The target is the HTH-type transcriptional repressor CzrA from Alphaproteobacteria.

Target sequence: MATEHQLELAAAMFKALADPLRLRTLVLLAEKERGVSELAEIEAEKIGTVSARLKVLLTARLVKRRREGQNAIYSIADHHVLALVENAIDHACHH

Starting nanobody, numbered sequentially along the chain: EVQLVESGGGVVQPGGSLRLSCVASRITYSFYLMAWYRQTPGNQRDWLATILSSGRTYYADSVKGRFTVSRDNAKNTVYLQMNSLRPEDTALYYCRDSISGYWGQGTLVTVSS

This is the structural model for those sequences.
Amino acid sequence: MATEHQLELAAAMFKALADPLRLRTLVLLAEKERGVSELAEIEAEKIGTVSARLKVLLTARLVKRRREGQNAIYSIADHHVLALVENAIDHACHH
Amino acid sequence: EVQLVESGGGVVQPGGSLRLSCVASRITYSFYLMAWYRQTPGNQRDWLATILSSGRTYYADSVKGRFTVSRDNAKNTVYLQMNSLRPEDTALYYCRDSISGYWGQGTLVTVSS
């Protein structure tokens, strides 16, 4: 049986995923790793708005960050996150 | 750790086709999120295509409709089928495991008359 702590962590992860804009950002990061400026351009949003969204995803451990020069590059955190996003979209959009 | 080896590069005339392969060396390492990139001298590597373990694919606009990424899990291999090649497709082509961040060493494609 999952511990209370494990259930709280899993619920927090699902809360972070329960937003179409956060899901869209995750799909864009599954396509390729990207910086904040590129995401802001693609999503037609201010850099600050996208940066705040990425902070939510980073805190929920749905994305990871590395430096490349002066830029922060974001990517999908791991294959479990990738599977969650894929399965949620596939289930919601088919059959 | 994973070693990625690209192959299939070569010289081809404009309008021609090539198929690149990317093979992983470790049987216990699964391809979850694999991508193809290319690089011309003096430039950063450009993303071309991504394939997920599910088989779902994504393409850069510059190659959509001409390039197709695919996989053969039994052979631990990812492919890039390149059709309708143009001189501007001349580059060093890399595969990448986008989860681990590992790169292959690259395979050269030259498109010229």

All structures and outcomes here are model predictions, not experimental measurements.

## Variant 1

F31L changes a CDR1 residue with no steady target contact, and Y58N shortens a CDR2 tyrosine lying against target E31. Predicted binding drops relative to the starting design, which remains the incumbent. The model cannot place the variant reliably, so contacts do not explain the loss.

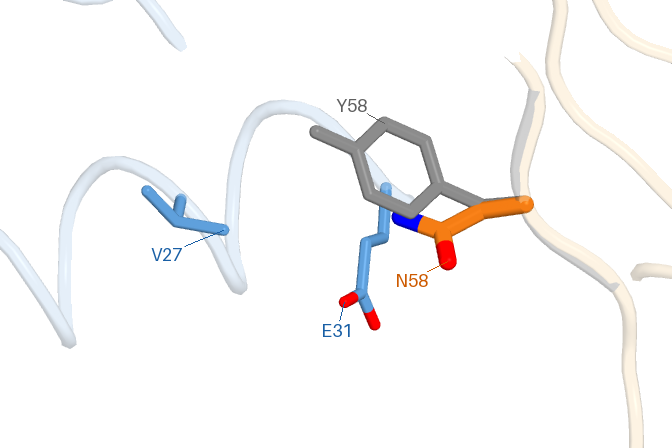
Y58N (old side chain gray, new orange) is overlaid on the earlier pose near target V27 and E31 (blue). Here and below, any dashes link polar atoms that lie close in one sampled model; the text follows the consensus of the predictions, so the two can differ.

## Variant 2

Y32R replaces the binder's contact with target H79, L33S its contact with A30 and L82, and L52R its contact with L82 and E86. The predicted consequence is weakened binding. Polar replacements may suit the nonpolar A30 and L82 poorly.

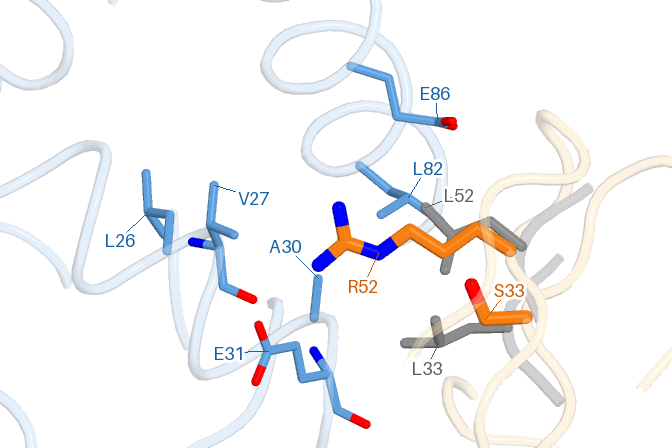
L52R and L33S are overlaid on the earlier pose near target A30, L82 and E86.

## Variant 3

L52D alters the leucine beside target L82 and E86. In CDR3, R96T removes a salt bridge to target E33, and I99V trims a residue that touches D78 and hydrogen-bonds to K64 through its backbone. The set is predicted to be strongly affinity-reducing. Repulsion between the aspartate and E86 could compound the lost salt bridge.

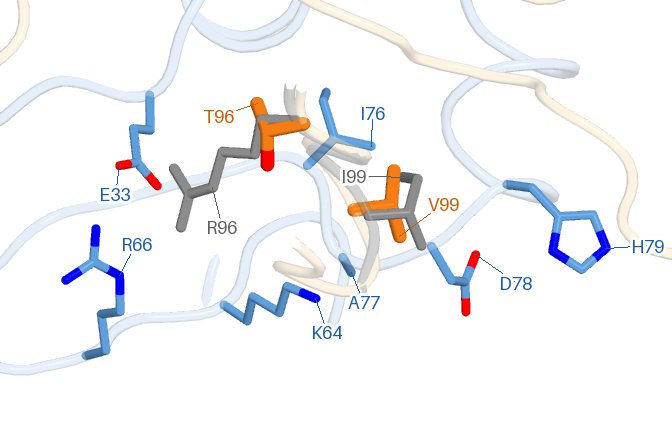
I99V and R96T are overlaid on the earlier pose near target E33, K64 and D78.

## Variant 4

F31L returns with L33Y, at the leucine touching target A30 and L82, and S53K, at a CDR2 serine grazing E86. Predicted affinity rises, and this variant becomes the incumbent.

Binder Y33 keeps both contacts, reaches target I76 and hydrogen-bonds to the backbone of L29 and A30. Tyrosine suits this site, offering a ring for the nonpolar side chains and a hydroxyl for the backbone. Binder L31 and K53 make no steady contact, so Y33 is the likeliest contributor, though it is not tested alone.

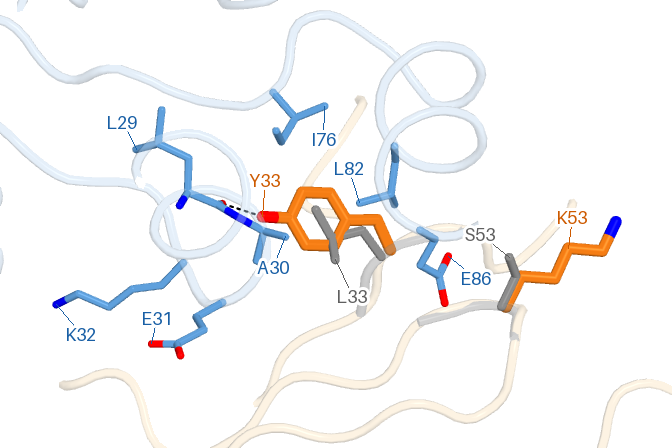
L33Y and S53K are shown with target L29, A30, I76, L82 and E86.

## Variant 5

T50H and S54H replace two small CDR2 residues that hydrogen-bond to the target's E31 backbone and to E86, respectively. This binder is predicted to underperform the incumbent by far. Histidine rings may be too bulky to reproduce these short-range bonds.

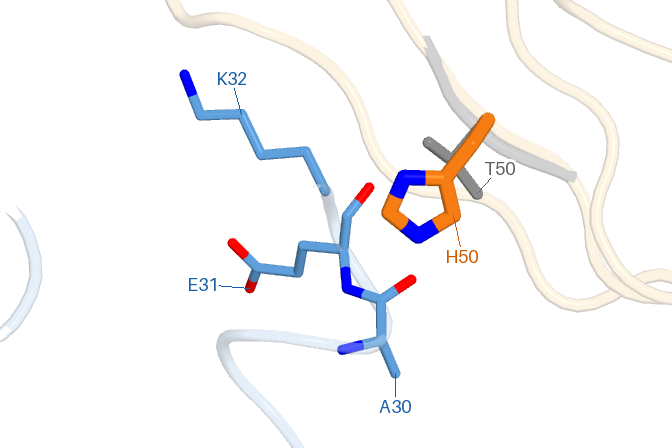
T50H is overlaid on the earlier pose near target A30, E31 and K32.

## Variant 6

T50N changes the partner of the target's E31 backbone, and I99H the residue at K64 and D78. R56N removes a CDR2 arginine that, in the incumbent, forms salt bridges with target E86 and D90. The swaps seem to diminish modelled affinity sharply. Asparagine cannot supply arginine's charge or reach, which is one plausible cause.

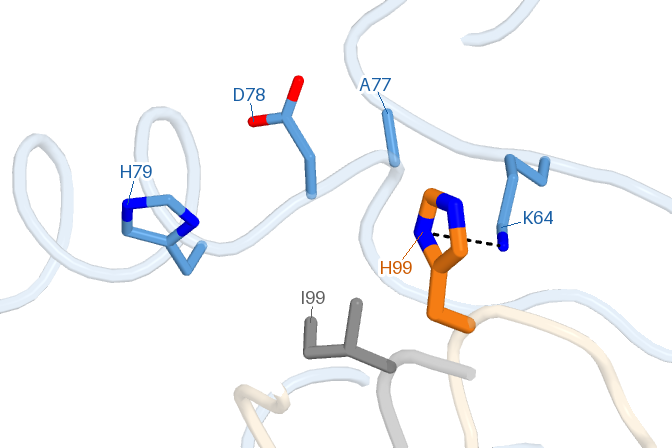
I99H is shown with target K64, D78 and H79.

## Variant 7

L52T shortens the leucine against target L82 and E86, while R56P replaces the arginine bridging E86 and D90. Predicted binding drops steeply. Both swaps take something from the same target helix, and proline may also distort CDR2.

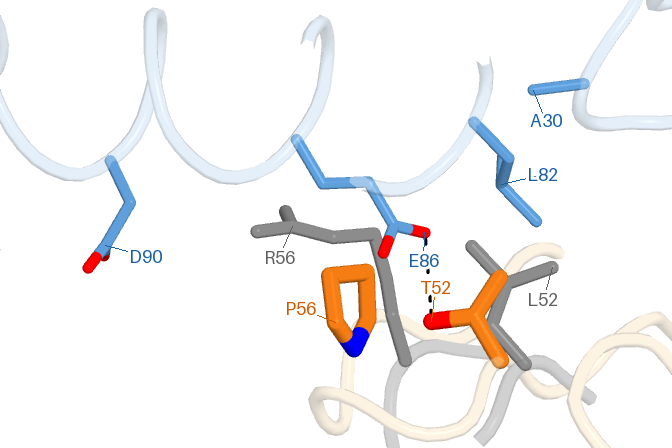
L52T and R56P are shown with target L82, E86 and D90.

## Variant 8

Y33W enlarges the tyrosine bonded to the target's L29 and A30 backbone, L52M changes the contact with L82 and E86, and Y58F removes a hydroxyl near E31. The expected consequence is greatly weakened binding. The swaps look conservative, but tryptophan probably cannot reproduce the bonds of binder Y33.

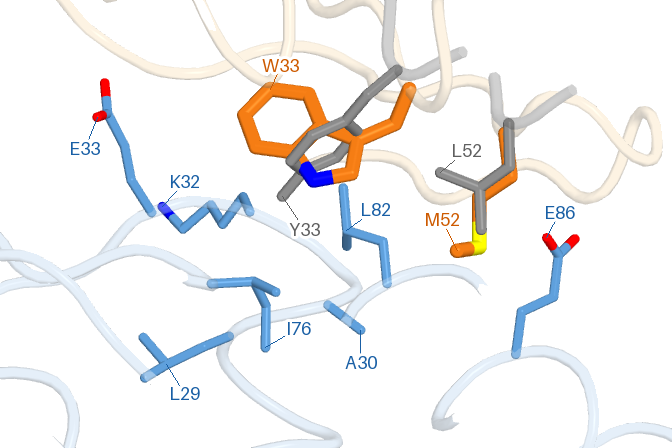
Y33W and L52M are shown with target L29, A30, I76 and L82.

## Variant 9

L52I reshapes the side chain against target L82 and E86, and R96N removes the salt bridge to target E33. The pair is predicted to be strongly affinity-reducing. Isoleucine remains nonpolar, making the lost charge an obvious suspect, although its different branching could also matter.

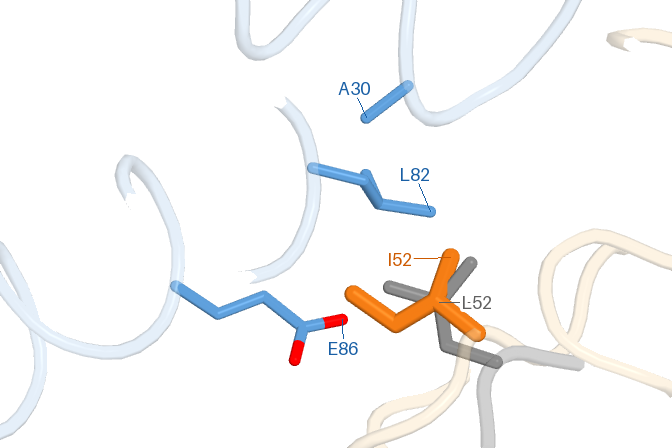
L52I is shown with target A30, L82 and E86.

## Variant 10

Y32L and Y33I replace both CDR1 tyrosines at the interface, one against target H79 and the other against A30, I76 and L82. Predicted affinity falls far below the incumbent's. Aliphatic side chains offer neither a flat ring for H79 nor a hydroxyl for the target backbone, which may explain the loss.

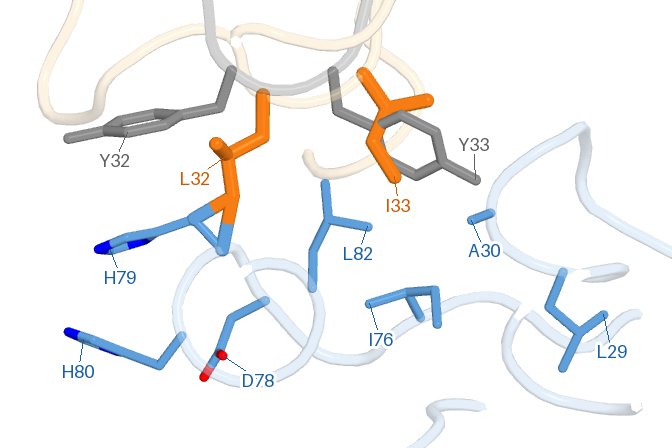
Y33I and Y32L are shown with target A30, I76, H79 and L82.

## Variant 11

Y32L, L52Q and R96Y change the binder's contacts with target H79, with L82 and E86, and with E33, respectively. In the model, this binder greatly underperforms the incumbent. It gives up a ring, a nonpolar contact and a salt bridge together, and any could be responsible.

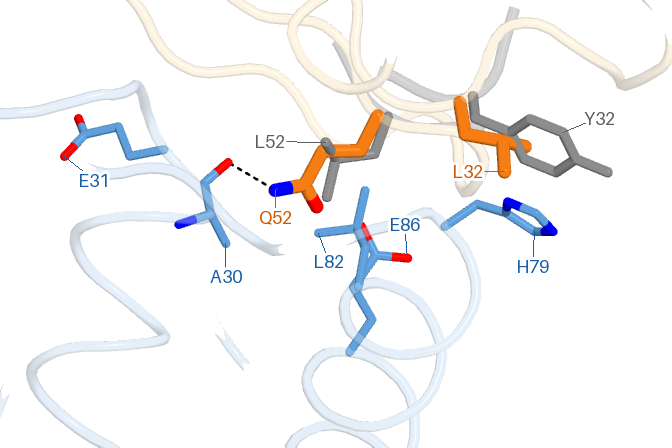
L52Q and Y32L are shown with target H79, L82 and E86.

## Variant 12

Y32R replaces the ring against target H79, R56Y the arginine at E86 and D90, and Y58M the ring against E31. These swaps seem to diminish predicted affinity severely. No dependable pose emerges, but the acidic pair presumably misses its positive partner.

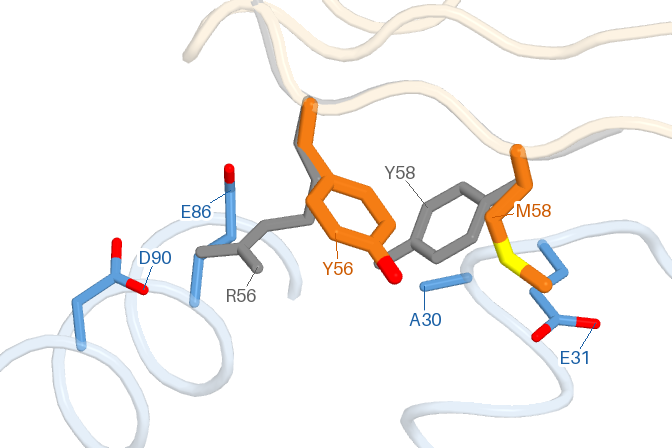
R56Y and Y58M are overlaid on the earlier pose near target E31, E86 and D90.

## Variant 13

Y29D changes a CDR1 residue without steady contact, Y33F deletes the hydroxyl bonded to the target's L29 and A30 backbone, and Y58N shortens the residue at E31. Computed binding drops sharply. The missing hydroxyl is a plausible cause, though the aspartate might also disturb CDR1.

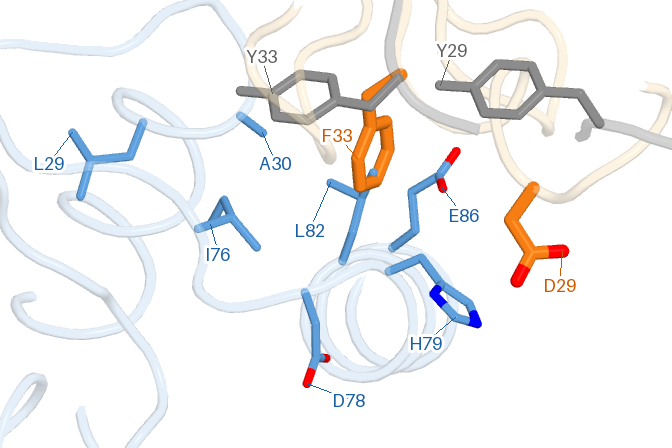
Y33F and Y29D are overlaid on the earlier pose near target L29, A30 and H79.

## Variant 14

Y32W enlarges the ring against target H79. S54N and R56Q replace the serine bonded to E86 and the arginine paired with E86 and D90. The predicted consequence is much weaker binding. Amides can hydrogen-bond, but neutral groups may be poor substitutes for a charge at this acidic patch.

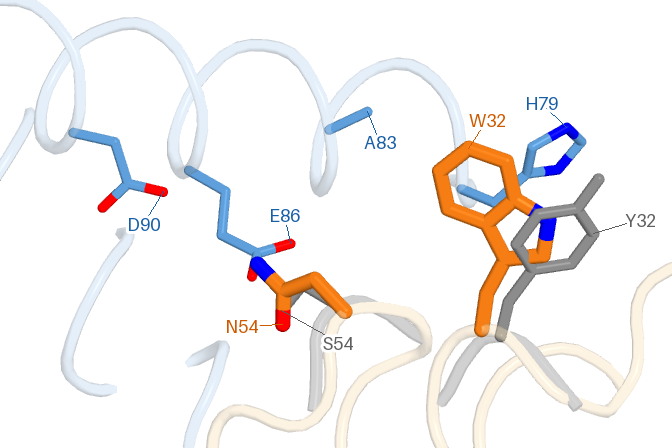
Y32W and S54N are overlaid on the earlier pose near target H79, E86 and D90.

## Variant 15

Y58N again shortens the tyrosine against target E31, now alongside S100E, at a CDR3 serine with no steady contact. The pair is predicted to be strongly affinity-enhancing, and this variant becomes the incumbent.

Binder N58 still touches target E31, while binder E100 makes no steady contact. Elsewhere, binder Y33 now bonds to the target backbone at L29 and K32, R96 lies closer against target E33, and S98 gains a hydrogen bond to that glutamate. Binder L52 loses contact with E86.

The binder may settle better against the target's K32–E33 loop, but neither swap can be credited alone. Y58N also appears in variants 1 and 13, so its effect may depend on, or be outweighed by, accompanying swaps.

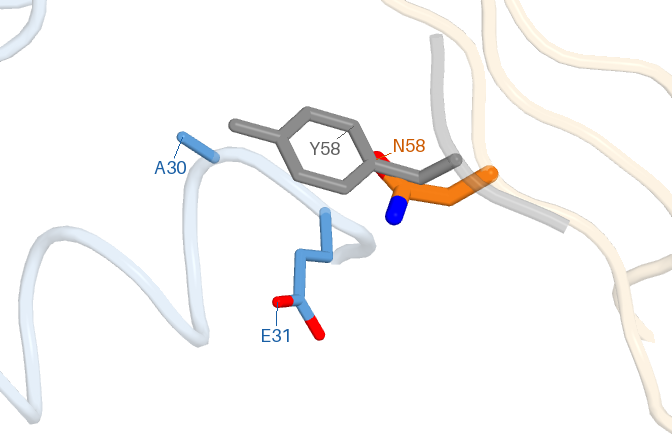
Y58N is shown with target A30 and E31.

## Variant 16

Y33E replaces the tyrosine bonded to the target's L29 and K32 backbone, S98K the serine bonded to target E33, and I99V the isoleucine against I76 and D78. Predicted affinity falls far below the new incumbent's. Glutamate likely fits poorly beside target A30 and L82, and lysine, despite its complementary charge, may be too long for the serine's place.

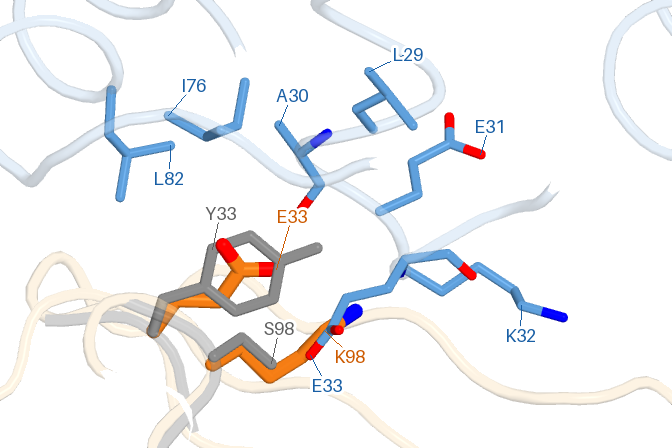
Y33E and S98K are overlaid on the earlier pose near target A30, K32, E33 and L82.

## Variant 17

Y33F removes the hydroxyl bonded to the target backbone, and R96L removes the salt bridge to target E33. This binder is predicted to fall far short of the incumbent. Both swaps keep nonpolar bulk but lose polar bonds, suggesting that bulk alone is insufficient at one or both sites.

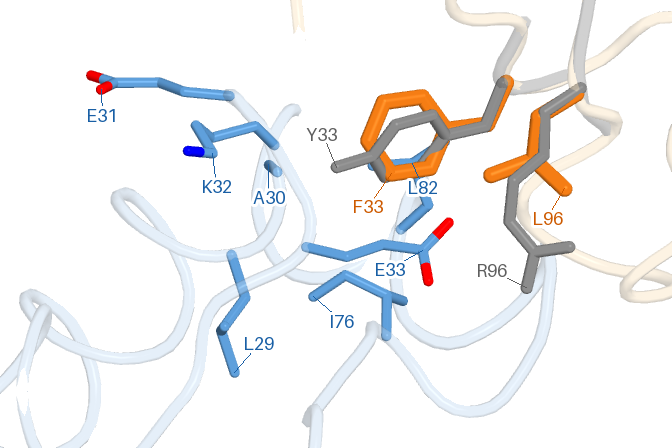
Y33F and R96L are overlaid on the earlier pose near target L29, K32 and E33.

## What the predictions favor

The best design is variant 15, carrying F31L, L33Y, S53K, Y58N and S100E. It has a confidently modelled interface and far better predicted binding than the start.

Final sequence: EVQLVESGGGVVQPGGSLRLSCVASRITYSLYYMAWYRQTPGNQRDWLATILKSGRTNYADSVKGRFTVSRDNAKNTVYLQMNSLRPEDTALYYCRDSIEGYWGQGTLVTVSS

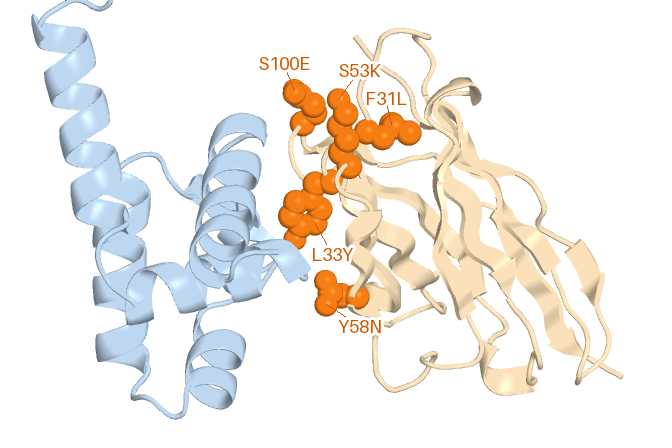
The final complex shows the target in pale blue, the binder in pale orange and the changed side chains as orange spheres.

The predictions favor tyrosine at binder position 33, covering target A30 and L82 while bonding to the backbone. Nonpolar contacts surround it: binder Y32 against target H79, L52 against L82, I99 against I76, and framework W47 against K32.

The target's acidic groups favor arginines paired with small hydroxyl residues. Binder R96 and S98 engage target E33, even though target R66 lies close to R96, while binder R56 bridges E86 and D90 and S54 bonds to E86. At target E31, binder T50 bonds to the backbone, and asparagine suffices at position 58.

Because every variant combines swaps, these preferences are inferences. The predictions argue against removing either arginine, losing the hydroxyl of binder Y33, enlarging the small hydrogen-bonding residues, or placing charged side chains against target A30 and L82.